# Exploring antibody replacements against a Weissella YbaK-domain protein

The target is the YbaK/aminoacyl-tRNA synthetase-associated domain-containing protein from Weissella.

Target sequence: MSLVAGTVVFTRGDQSFFLVTEQAPRARFYTVKMHKHKNETALGSLLTGFKSDLGLSIENLRLSELAVWHDASLQVGPISLFTFTPVNIEAIDFERLHAVGLAFMNARDVRELLKSVDMTAVAGFDEGKH

Starting antibody Fv, with each chain numbered sequentially: VH: QVELVQSGAEVKKPGESLKISCKGSGYTSRIAAVGWVRQAPGKGLEWMGIIFPSNGDIRYSPSFQGQVTISADKSISTAYLQWSSLKASDTAMYYCATKLLGEYVLKYWGQGTLVTVSS VL: DIALTQPASVSGSPGQSITISCTGTSSVNIEDLYVSWYQQHPGKAPKLMIYDDDERPSGVSNRFSGSKSGNTASLTISGLQAEDEADYYCSSFDDDSYKAVFGGGTKLTVL

Modelled complex:
Amino acid sequence: MSLVAGTVVFTRGDQSFFLVTEQAPRARFYTVKMHKHKNETALGSLLTGFKSDLGLSIENLRLSELAVWHDASLQVGPISLFTFTPVNIEAIDFERLHAVGLAFMNARDVRELLKSVDMTAVAGFDEGKH
Amino acid sequence: QVELVQSGAEVKKPGESLKISCKGSGYTSRIAAVGWVRQAPGKGLEWMGIIFPSNGDIRYSPSFQGQVTISADKSISTAYLQWSSLKASDTAMYYCATKLLGEYVLKYWGQGTLVTVSS
Amino acid sequence: DIALTQPASVSGSPGQSITISCTGTSSVNIEDLYVSWYQQHPGKAPKLMIYDDDERPSGVSNRFSGSKSGNTASLTISGLQAEDEADYYCSSFDDDSYKAVFGGGTKLTVL
Repeated sequence: MSLVAGTVVFTRGDQSFFLVTEQAPRARFYTVKMHKHKNETALGSLLTGFKSDLGLSIENLRLSELAVWHDASLQVGPISLFTFTPVNIEAIDFERLHAVGLAFMNARDVRELLKSVDMTAVAGFDEGKH
Repeated sequence: QVELVQSGAEVKKPGESLKISCKGSGYTSRIAAVGWVRQAPGKGLEWMGIIFPSNGDIRYSPSFQGQVTISADKSISTAYLQWSSLKASDTAMYYCATKLLGEYVLKYWGQGTLVTVSS
Repeated sequence: DIALTQPASVSGSPGQSITISCTGTSSVNIEDLYVSWYQQHPGKAPKLMIYDDDERPSGVSNRFSGSKSGNTASLTISGLQAEDEADYYCSSFDDDSYKAVFGGGTKLTVL
């Protein structure tokens, strides 16, 4: 209830790449505490974190899908996962993301993470099961 | 875990400049921002401002806007607080504290830097 | 300025429970914000005891608990011990302005 997650997905060739944390013991999605202000939404909280924590340009992100993420390792309840696609992949500052412990990883390298997502409409998540 | 180590105590005269530092170690990639807190002798905790190195954003408390400069050097995981001209009223303990990614709490604190300004 | 109201002092005997209150002022309503509590011994940096209203960091005794009802947060210390004698600050970190606000602090004396 108090957390919301987000990721950015792009495709290169037939492979999908997901924005994830490089934290041990395994990659995770970026999460924020939800703002409790009356006028703040889950999406609003996430976009604020994308801008402030990660330095992502909100204008370069297009909301794609909403999914549910089940992080069994932390015994946290289901987390809403917002998926974005970049308008211009070349405008993303990969070095800034890496400096705060985030990277784009091939779906093949994060299969276990992708299996923890209950998703019906995001094609890239199925690559972790192939 | 994150550890924050601040530069040592300073004894200065009014009008002098000063730059103190706060260096992080450990899981420093989880640090989203570094804040600064003042505590005058015998007084409570007072918010000064915060820097987000990933986007270059710096936000000052109104009481400290124009009075201090907050900066950071990401290549060495270090944040700075500086004065161009110290006043006797700047005598205080100064703490740095970190906000981690996606959290809204000052979780890890430095040991503090005592600044004494007297003529 | 002080943005959150705390009693200036509280006291208790070893083994007792005490509660320290923290109430939002006209400038800060904490009902919709996350509240944290810090313990500060003389000459030491503040130590986080409670965050997100009622969560304890790893390594903090379960004798410390937090709660919030409306615009008032509470820190409860059960089984008081001599080492609990310290100053206690409530705080809220505004996730919109990225501004921390602090209470004026409460001196806990263990008699």

All structures and binding outcomes here are computed predictions, not measurements.

## Heavy-chain R30S, light-chain D52Q and D95Y

Versus the starting design, our initial template, this mutant is predicted to bind far worse. In the template, light-chain D52 forms a salt bridge with target K33, light-chain D95 hydrogen-bonds to target H35 and H37, and heavy-chain R30 only grazes target Q23. The mutant cannot be placed reliably, so the loss of acidic groups facing a basic stretch is only a plausible cause.

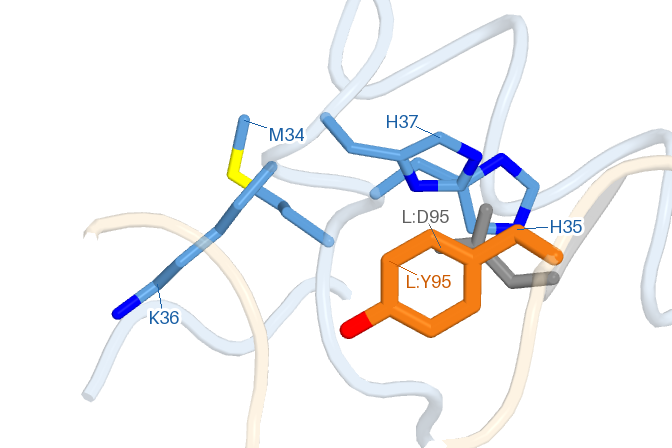
Light-chain D95Y near target H35 and H37, with the old side chain gray, the new one orange and target residues blue. Throughout, dashed lines are the polar contacts of just the one model drawn; the text follows the consensus of the predictions, so the two can differ.

## Heavy-chain A32H, S54I and Y104W

These replacements probably impair binding severely, according to the prediction. Originally, heavy-chain A32 rests against target D53, heavy-chain S54 hydrogen-bonds to that residue's backbone, and heavy-chain Y104 lies against target K33 and H35. Each new side chain is larger and may crowd its site, but no dependable complex emerges.

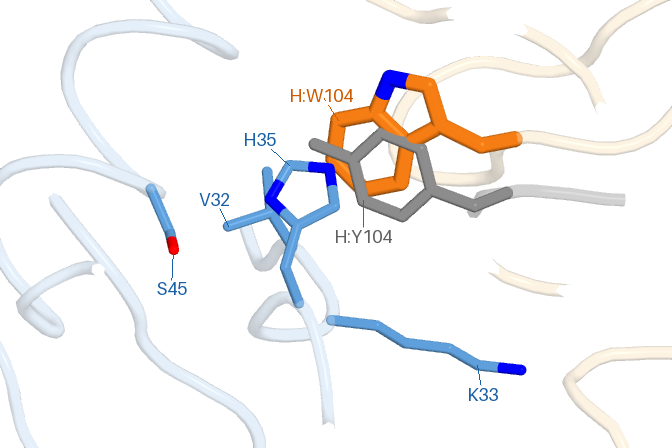
Heavy-chain Y104W near target K33 and H35.

## Heavy-chain S29T, L101H and Y104E

Modeling suggests that this trio costs much of the affinity, and it leaves the binding geometry uncertain. Heavy-chain S29 is marginal in the template, whereas heavy-chain L101 meets target D53 and V100. Making that leucine polar while removing the ring of heavy-chain Y104 may undermine CDR-H3 packing.

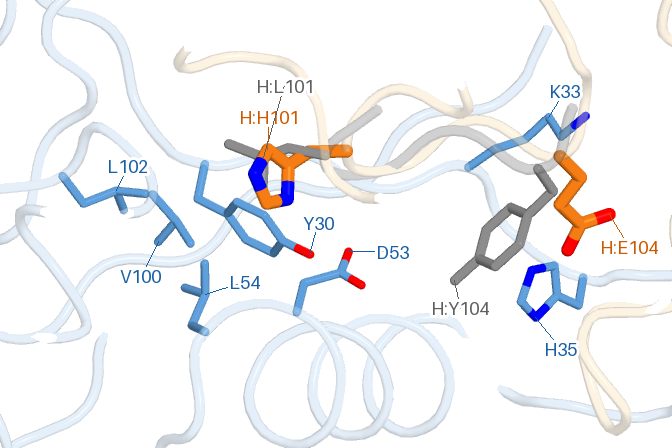
Heavy-chain L101H and Y104E near target K33, H35, D53 and V100.

## Heavy-chain S54A and K107R, light-chain Y34S

This complex is predicted to hold about as tightly as the template's, so the template stays. Heavy-chain A54 trades the hydrogen bond to target D53 for packing against target L54. Light-chain S34 gives up tyrosine's contacts with target K33 and K36, and heavy-chain 107 has no lasting contact either way. Gains and losses may cancel.

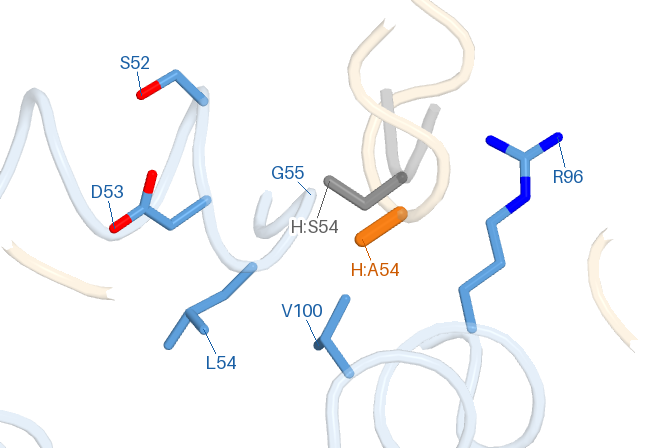
Heavy-chain S54A near target D53, L54 and R96.

## Heavy-chain A32V and S54V, light-chain Y34S

On this prediction, the combination would make binding far weaker, with no trustworthy structure to inspect. The previous mutant tolerates light-chain Y34S, which turns suspicion toward the valines. Their branched side chains might not fit together around target D53.

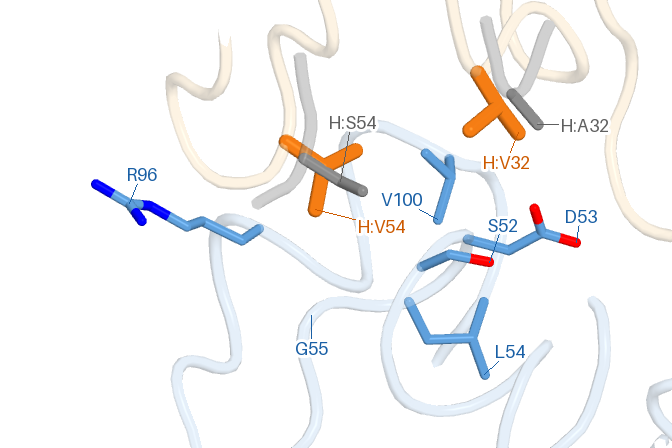
Heavy-chain S54V and A32V near target D53, R96 and V100.

## Heavy-chain F52I

The heavy-chain F52I mutant looks like a far worse binder in the model. Phenylalanine lies against target S52, while isoleucine merely brushes target R96, and heavy-chain A32 loses contact with target D53. Despite new contacts elsewhere, this lone replacement suggests that a flat ring matters here more than hydrophobicity alone.

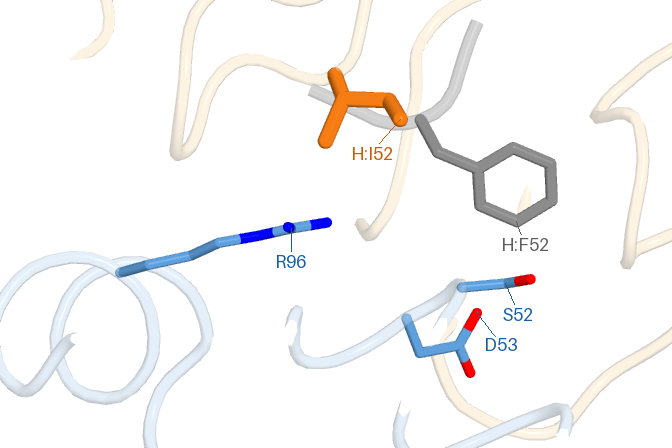
Heavy-chain F52I near target S52, D53 and R96.

## Heavy-chain R30T, light-chain D52W and D95H

Compared with the template, this mutant is expected to bind worse. Light-chain W52 still touches target K33 but cannot form a salt bridge, and light-chain H95 loses the hydrogen bonds to target H35 and H37. Heavy-chain 30 remains peripheral, so the light-chain losses are the likelier cause.

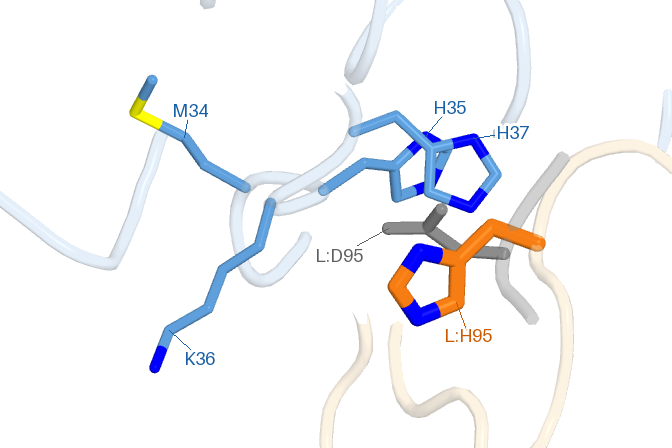
Light-chain D95H near target H35 and H37.

## Heavy-chain S29K and S54V, light-chain D52Y

Together, these probably improve binding, as modeled, and the mutant becomes the template. Heavy-chain K29 reaches farther than serine, forming a salt bridge with target E22 and a hydrogen bond to target H98. Heavy-chain V54 exchanges a hydrogen bond for packing against target R96 and V100. Light-chain Y52 leans on target K33, whose salt bridge passes to light-chain E55. Any of the three could contribute.

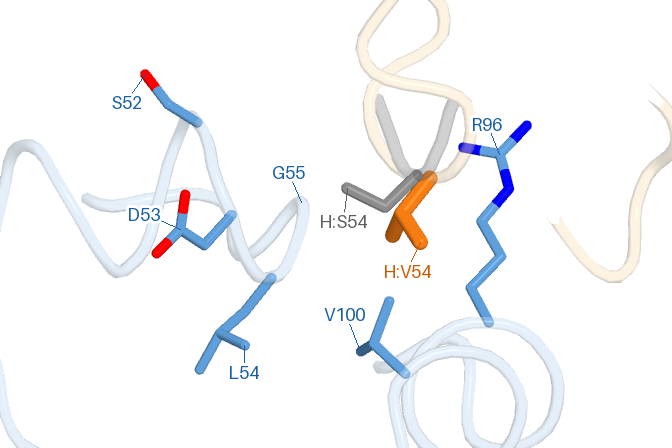
Heavy-chain S54V near target D53, R96 and V100.

## Heavy-chain E103W

Modeling suggests that, with heavy-chain E103W, the antibody loses a great deal of affinity. The glutamate has no persistent target contact. Tryptophan reaches target K33, but heavy-chain Y104 loses its packing there and heavy-chain K29 its bond to target H98. The bulky ring may displace a useful neighbor, and removing negative charge near a lysine may also hurt.

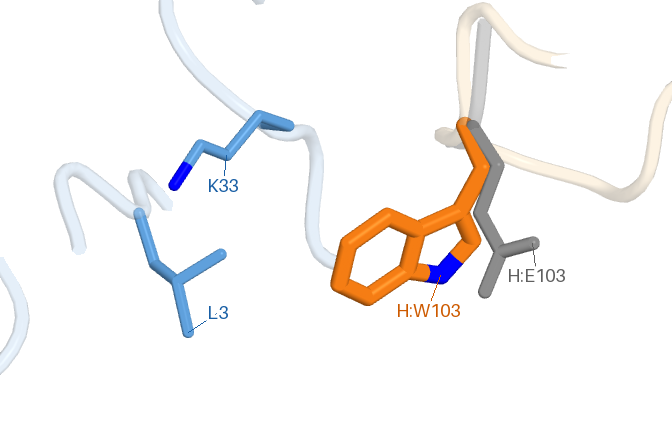
Heavy-chain E103W near target L3 and K33.

## Heavy-chain Y27A and R30P, light-chain Y98R

The resulting complex is predicted to be much less tight than the template's. Light-chain Y98 packs against and hydrogen-bonds to target S52, which arginine hardly reaches. Heavy-chain A27 loses only a faint contact. Heavy-chain P30 adds contact with target V100, but proline may distort CDR-H1, since heavy-chain K29 lets go of target H98 and G101.

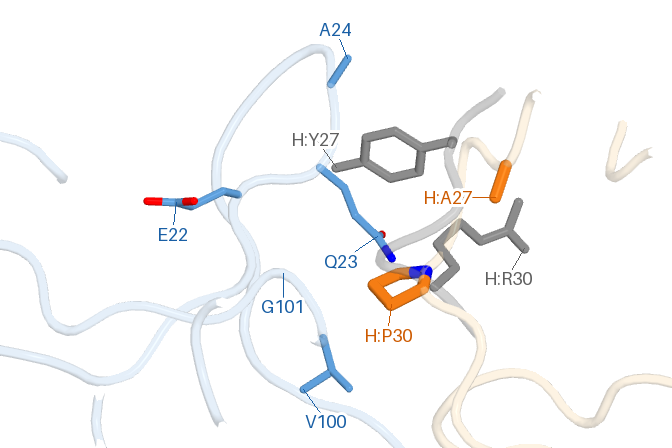
Heavy-chain R30P and Y27A near target Q23 and V100.

## Heavy-chain L101G and G102I, light-chain D32G

By this prediction, the trio would weaken binding greatly, and no reliable arrangement appears. In the template, the backbone of heavy-chain G102 hydrogen-bonds to target K33 and D53, a close approach that isoleucine could obstruct. The new glycines also remove side chains that touch target D53, V100 and H37.

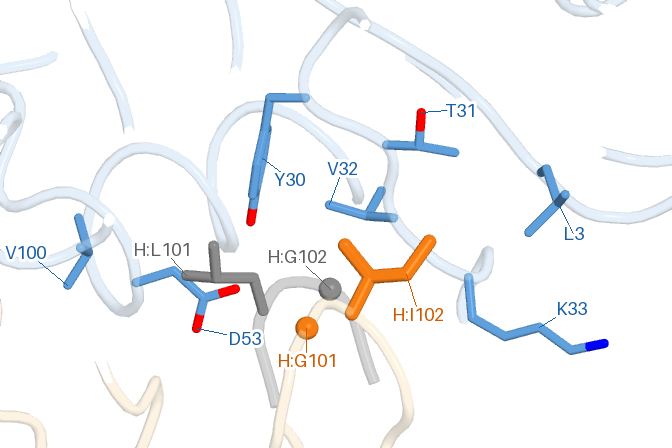
Heavy-chain G102I and L101G, overlaid on the template's pose, near target K33, D53 and V100.

## Heavy-chain V54F

The heavy-chain V54F mutant looks like a poorer binder in the calculation. Phenylalanine keeps the backbone hydrogen bond to target R96, but its packing moves from target R96 to A99, alongside V100. The salt bridge between light-chain D96 and target K38 also disappears, suggesting that the bulk shifts the antibody.

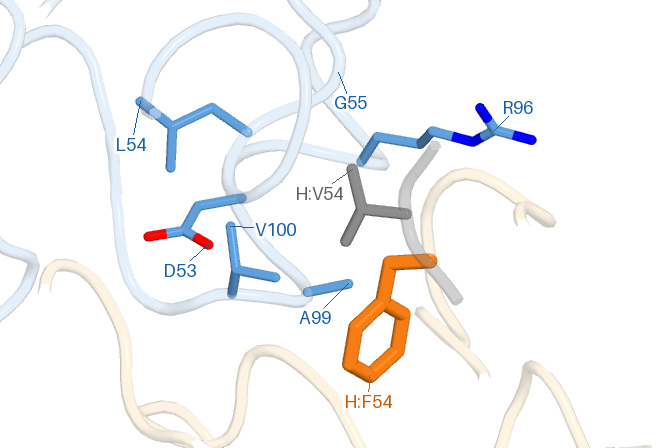
Heavy-chain V54F near target R96, A99 and V100.

## Heavy-chain V54A

Versus the template, heavy-chain V54A is predicted to bind better, and it is carried forward. Alanine nestles against target L54 and V100 and retains the backbone bond to target R96, while heavy-chain L101 gains contact with target Y30. A methyl group seems to let the surfaces settle better, even though light-chain Y98 loses its hydrogen bond to target S52.

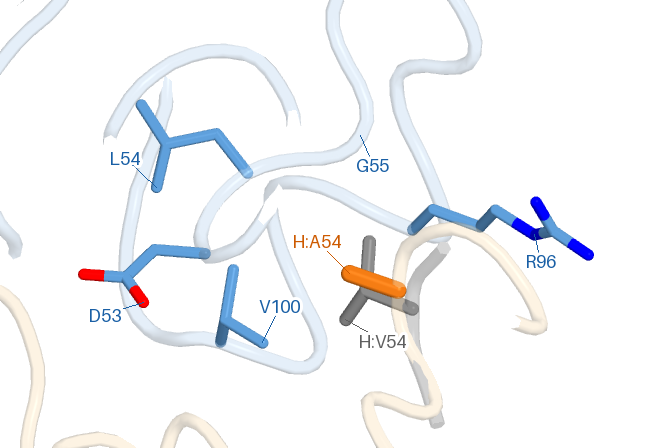
Heavy-chain V54A near target L54, R96 and V100.

## Heavy-chain A54S, light-chain D96S and Y98K

This set probably impairs binding sharply, the model indicates. Heavy-chain S54 engages target R96 but abandons the nonpolar target residues L54 and V100. Light-chain K98 hydrogen-bonds to target S52 without tyrosine's packing, and light-chain S96 loses only glancing contacts. The polar contacts apparently do not repay the lost packing.

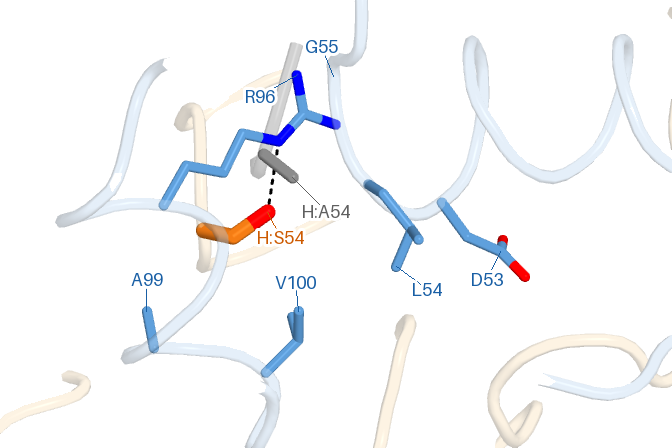
Heavy-chain A54S near target L54, R96 and V100.

## Heavy-chain N55T, G102Y and Y104H

Modeling suggests that these replacements bring a large loss of affinity, without yielding a credible complex. In the template, heavy-chain N55 hydrogen-bonds to the backbone of target K51 and S52, while heavy-chain G102 and Y104 bond to that of target K33. Such bonds need precise spacing, which the new shapes may upset.

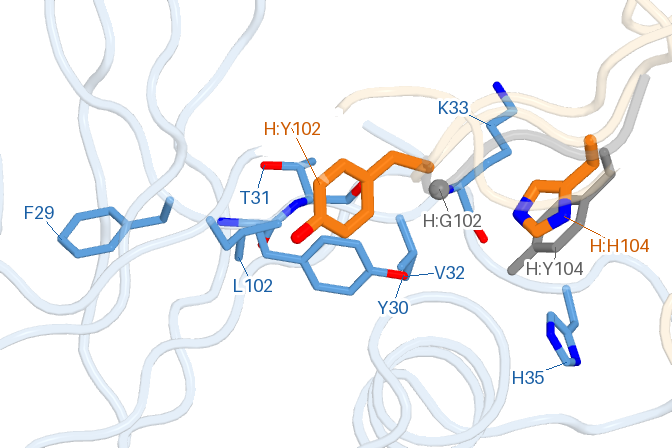
Heavy-chain G102Y and Y104H, overlaid on the template's pose, near target Y30, K33 and H35.

## Heavy-chain G102D and Y104T, light-chain Y52D

This mutant's complex is computed to be far less tight than the template's. Heavy-chain D102 loses glycine's backbone bonds and may be repelled by target D53, while heavy-chain T104 makes no stable contact. Light-chain D52 regains its salt bridge with target K33, but light-chain E55 loses its own, so there is probably little compensation.

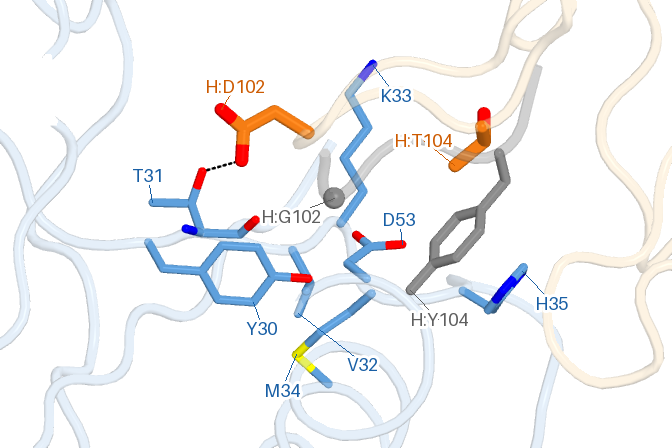
Heavy-chain G102D and Y104T near target K33, H35 and D53.

## Heavy-chain K29S and F52Y, light-chain Y34S

On this prediction, the three would make binding stronger, and all enter the template. Heavy-chain Y52 keeps a ring against target S52. Light-chain S34 hydrogen-bonds to target H35 as heavy-chain Y104 ceases to. Nearby, light-chain Y52 gains a bond to the backbone of target K33, and light-chain D54 a salt bridge with target K36. Heavy-chain S29 surrenders the salt bridge to target E22, which therefore seems dispensable here. The individual contributions cannot be separated.

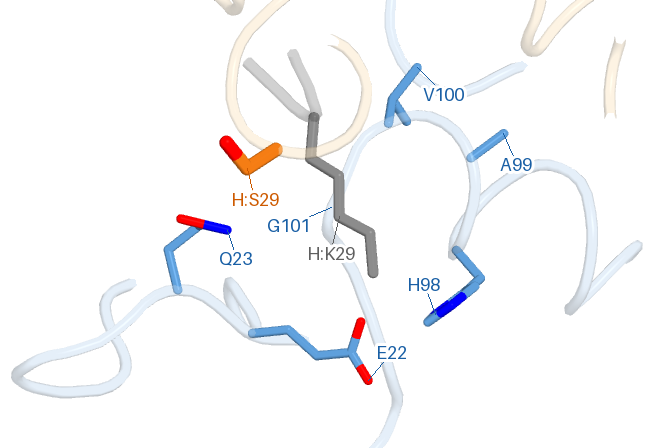
Heavy-chain K29S near target E22, H98 and G101.

## What the predictions favor

The best design overall is: VH: QVELVQSGAEVKKPGESLKISCKGSGYTSRIAAVGWVRQAPGKGLEWMGIIYPANGDIRYSPSFQGQVTISADKSISTAYLQWSSLKASDTAMYYCATKLLGEYVLKYWGQGTLVTVSS VL: DIALTQPASVSGSPGQSITISCTGTSSVNIEDLSVSWYQQHPGKAPKLMIYYDDERPSGVSNRFSGSKSGNTASLTISGLQAEDEADYYCSSFDDDSYKAVFGGGTKLTVL

It differs from the start by heavy-chain F52Y and S54A and light-chain Y34S and D52Y. It is predicted to bind far better than the start, with a confidently modeled interface.

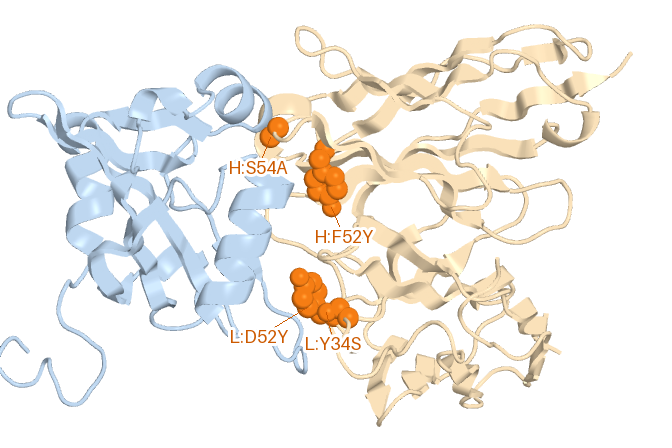
The whole final complex, with the target pale blue, the antibody pale orange and side chains that differ from the start as orange spheres.

On the heavy chain, the predictions favor a close fit around target S52, D53 and L54. That means an aromatic ring at heavy-chain 52 and a small nonpolar side chain at heavy-chain 54, where alanine beats valine and valine beats phenylalanine. Single replacements support both preferences.

Contacts and combined replacements argue less directly for keeping heavy-chain A32, L101 and the salt-bridging K99 against target D53. They also favor heavy-chain N55 and G102 for hydrogen bonds to the target backbone, and the ring of heavy-chain Y104 against target H35.

On the light chain, the favored design offers acidic D54, E55, D95 and D96 to target K33, K36 and K38. It places light-chain Y52 against target K33, the small polar light-chain S34 beside target H35, and light-chain Y98 against target S52.

The predictions disfavor isoleucine at heavy-chain 52, bulk at heavy-chain 54 and tryptophan at heavy-chain 103. More tentatively, they discourage enlarging heavy-chain A32 or G102, replacing heavy-chain L101, heavy-chain Y104 or light-chain D95, and putting a basic side chain at light-chain 98.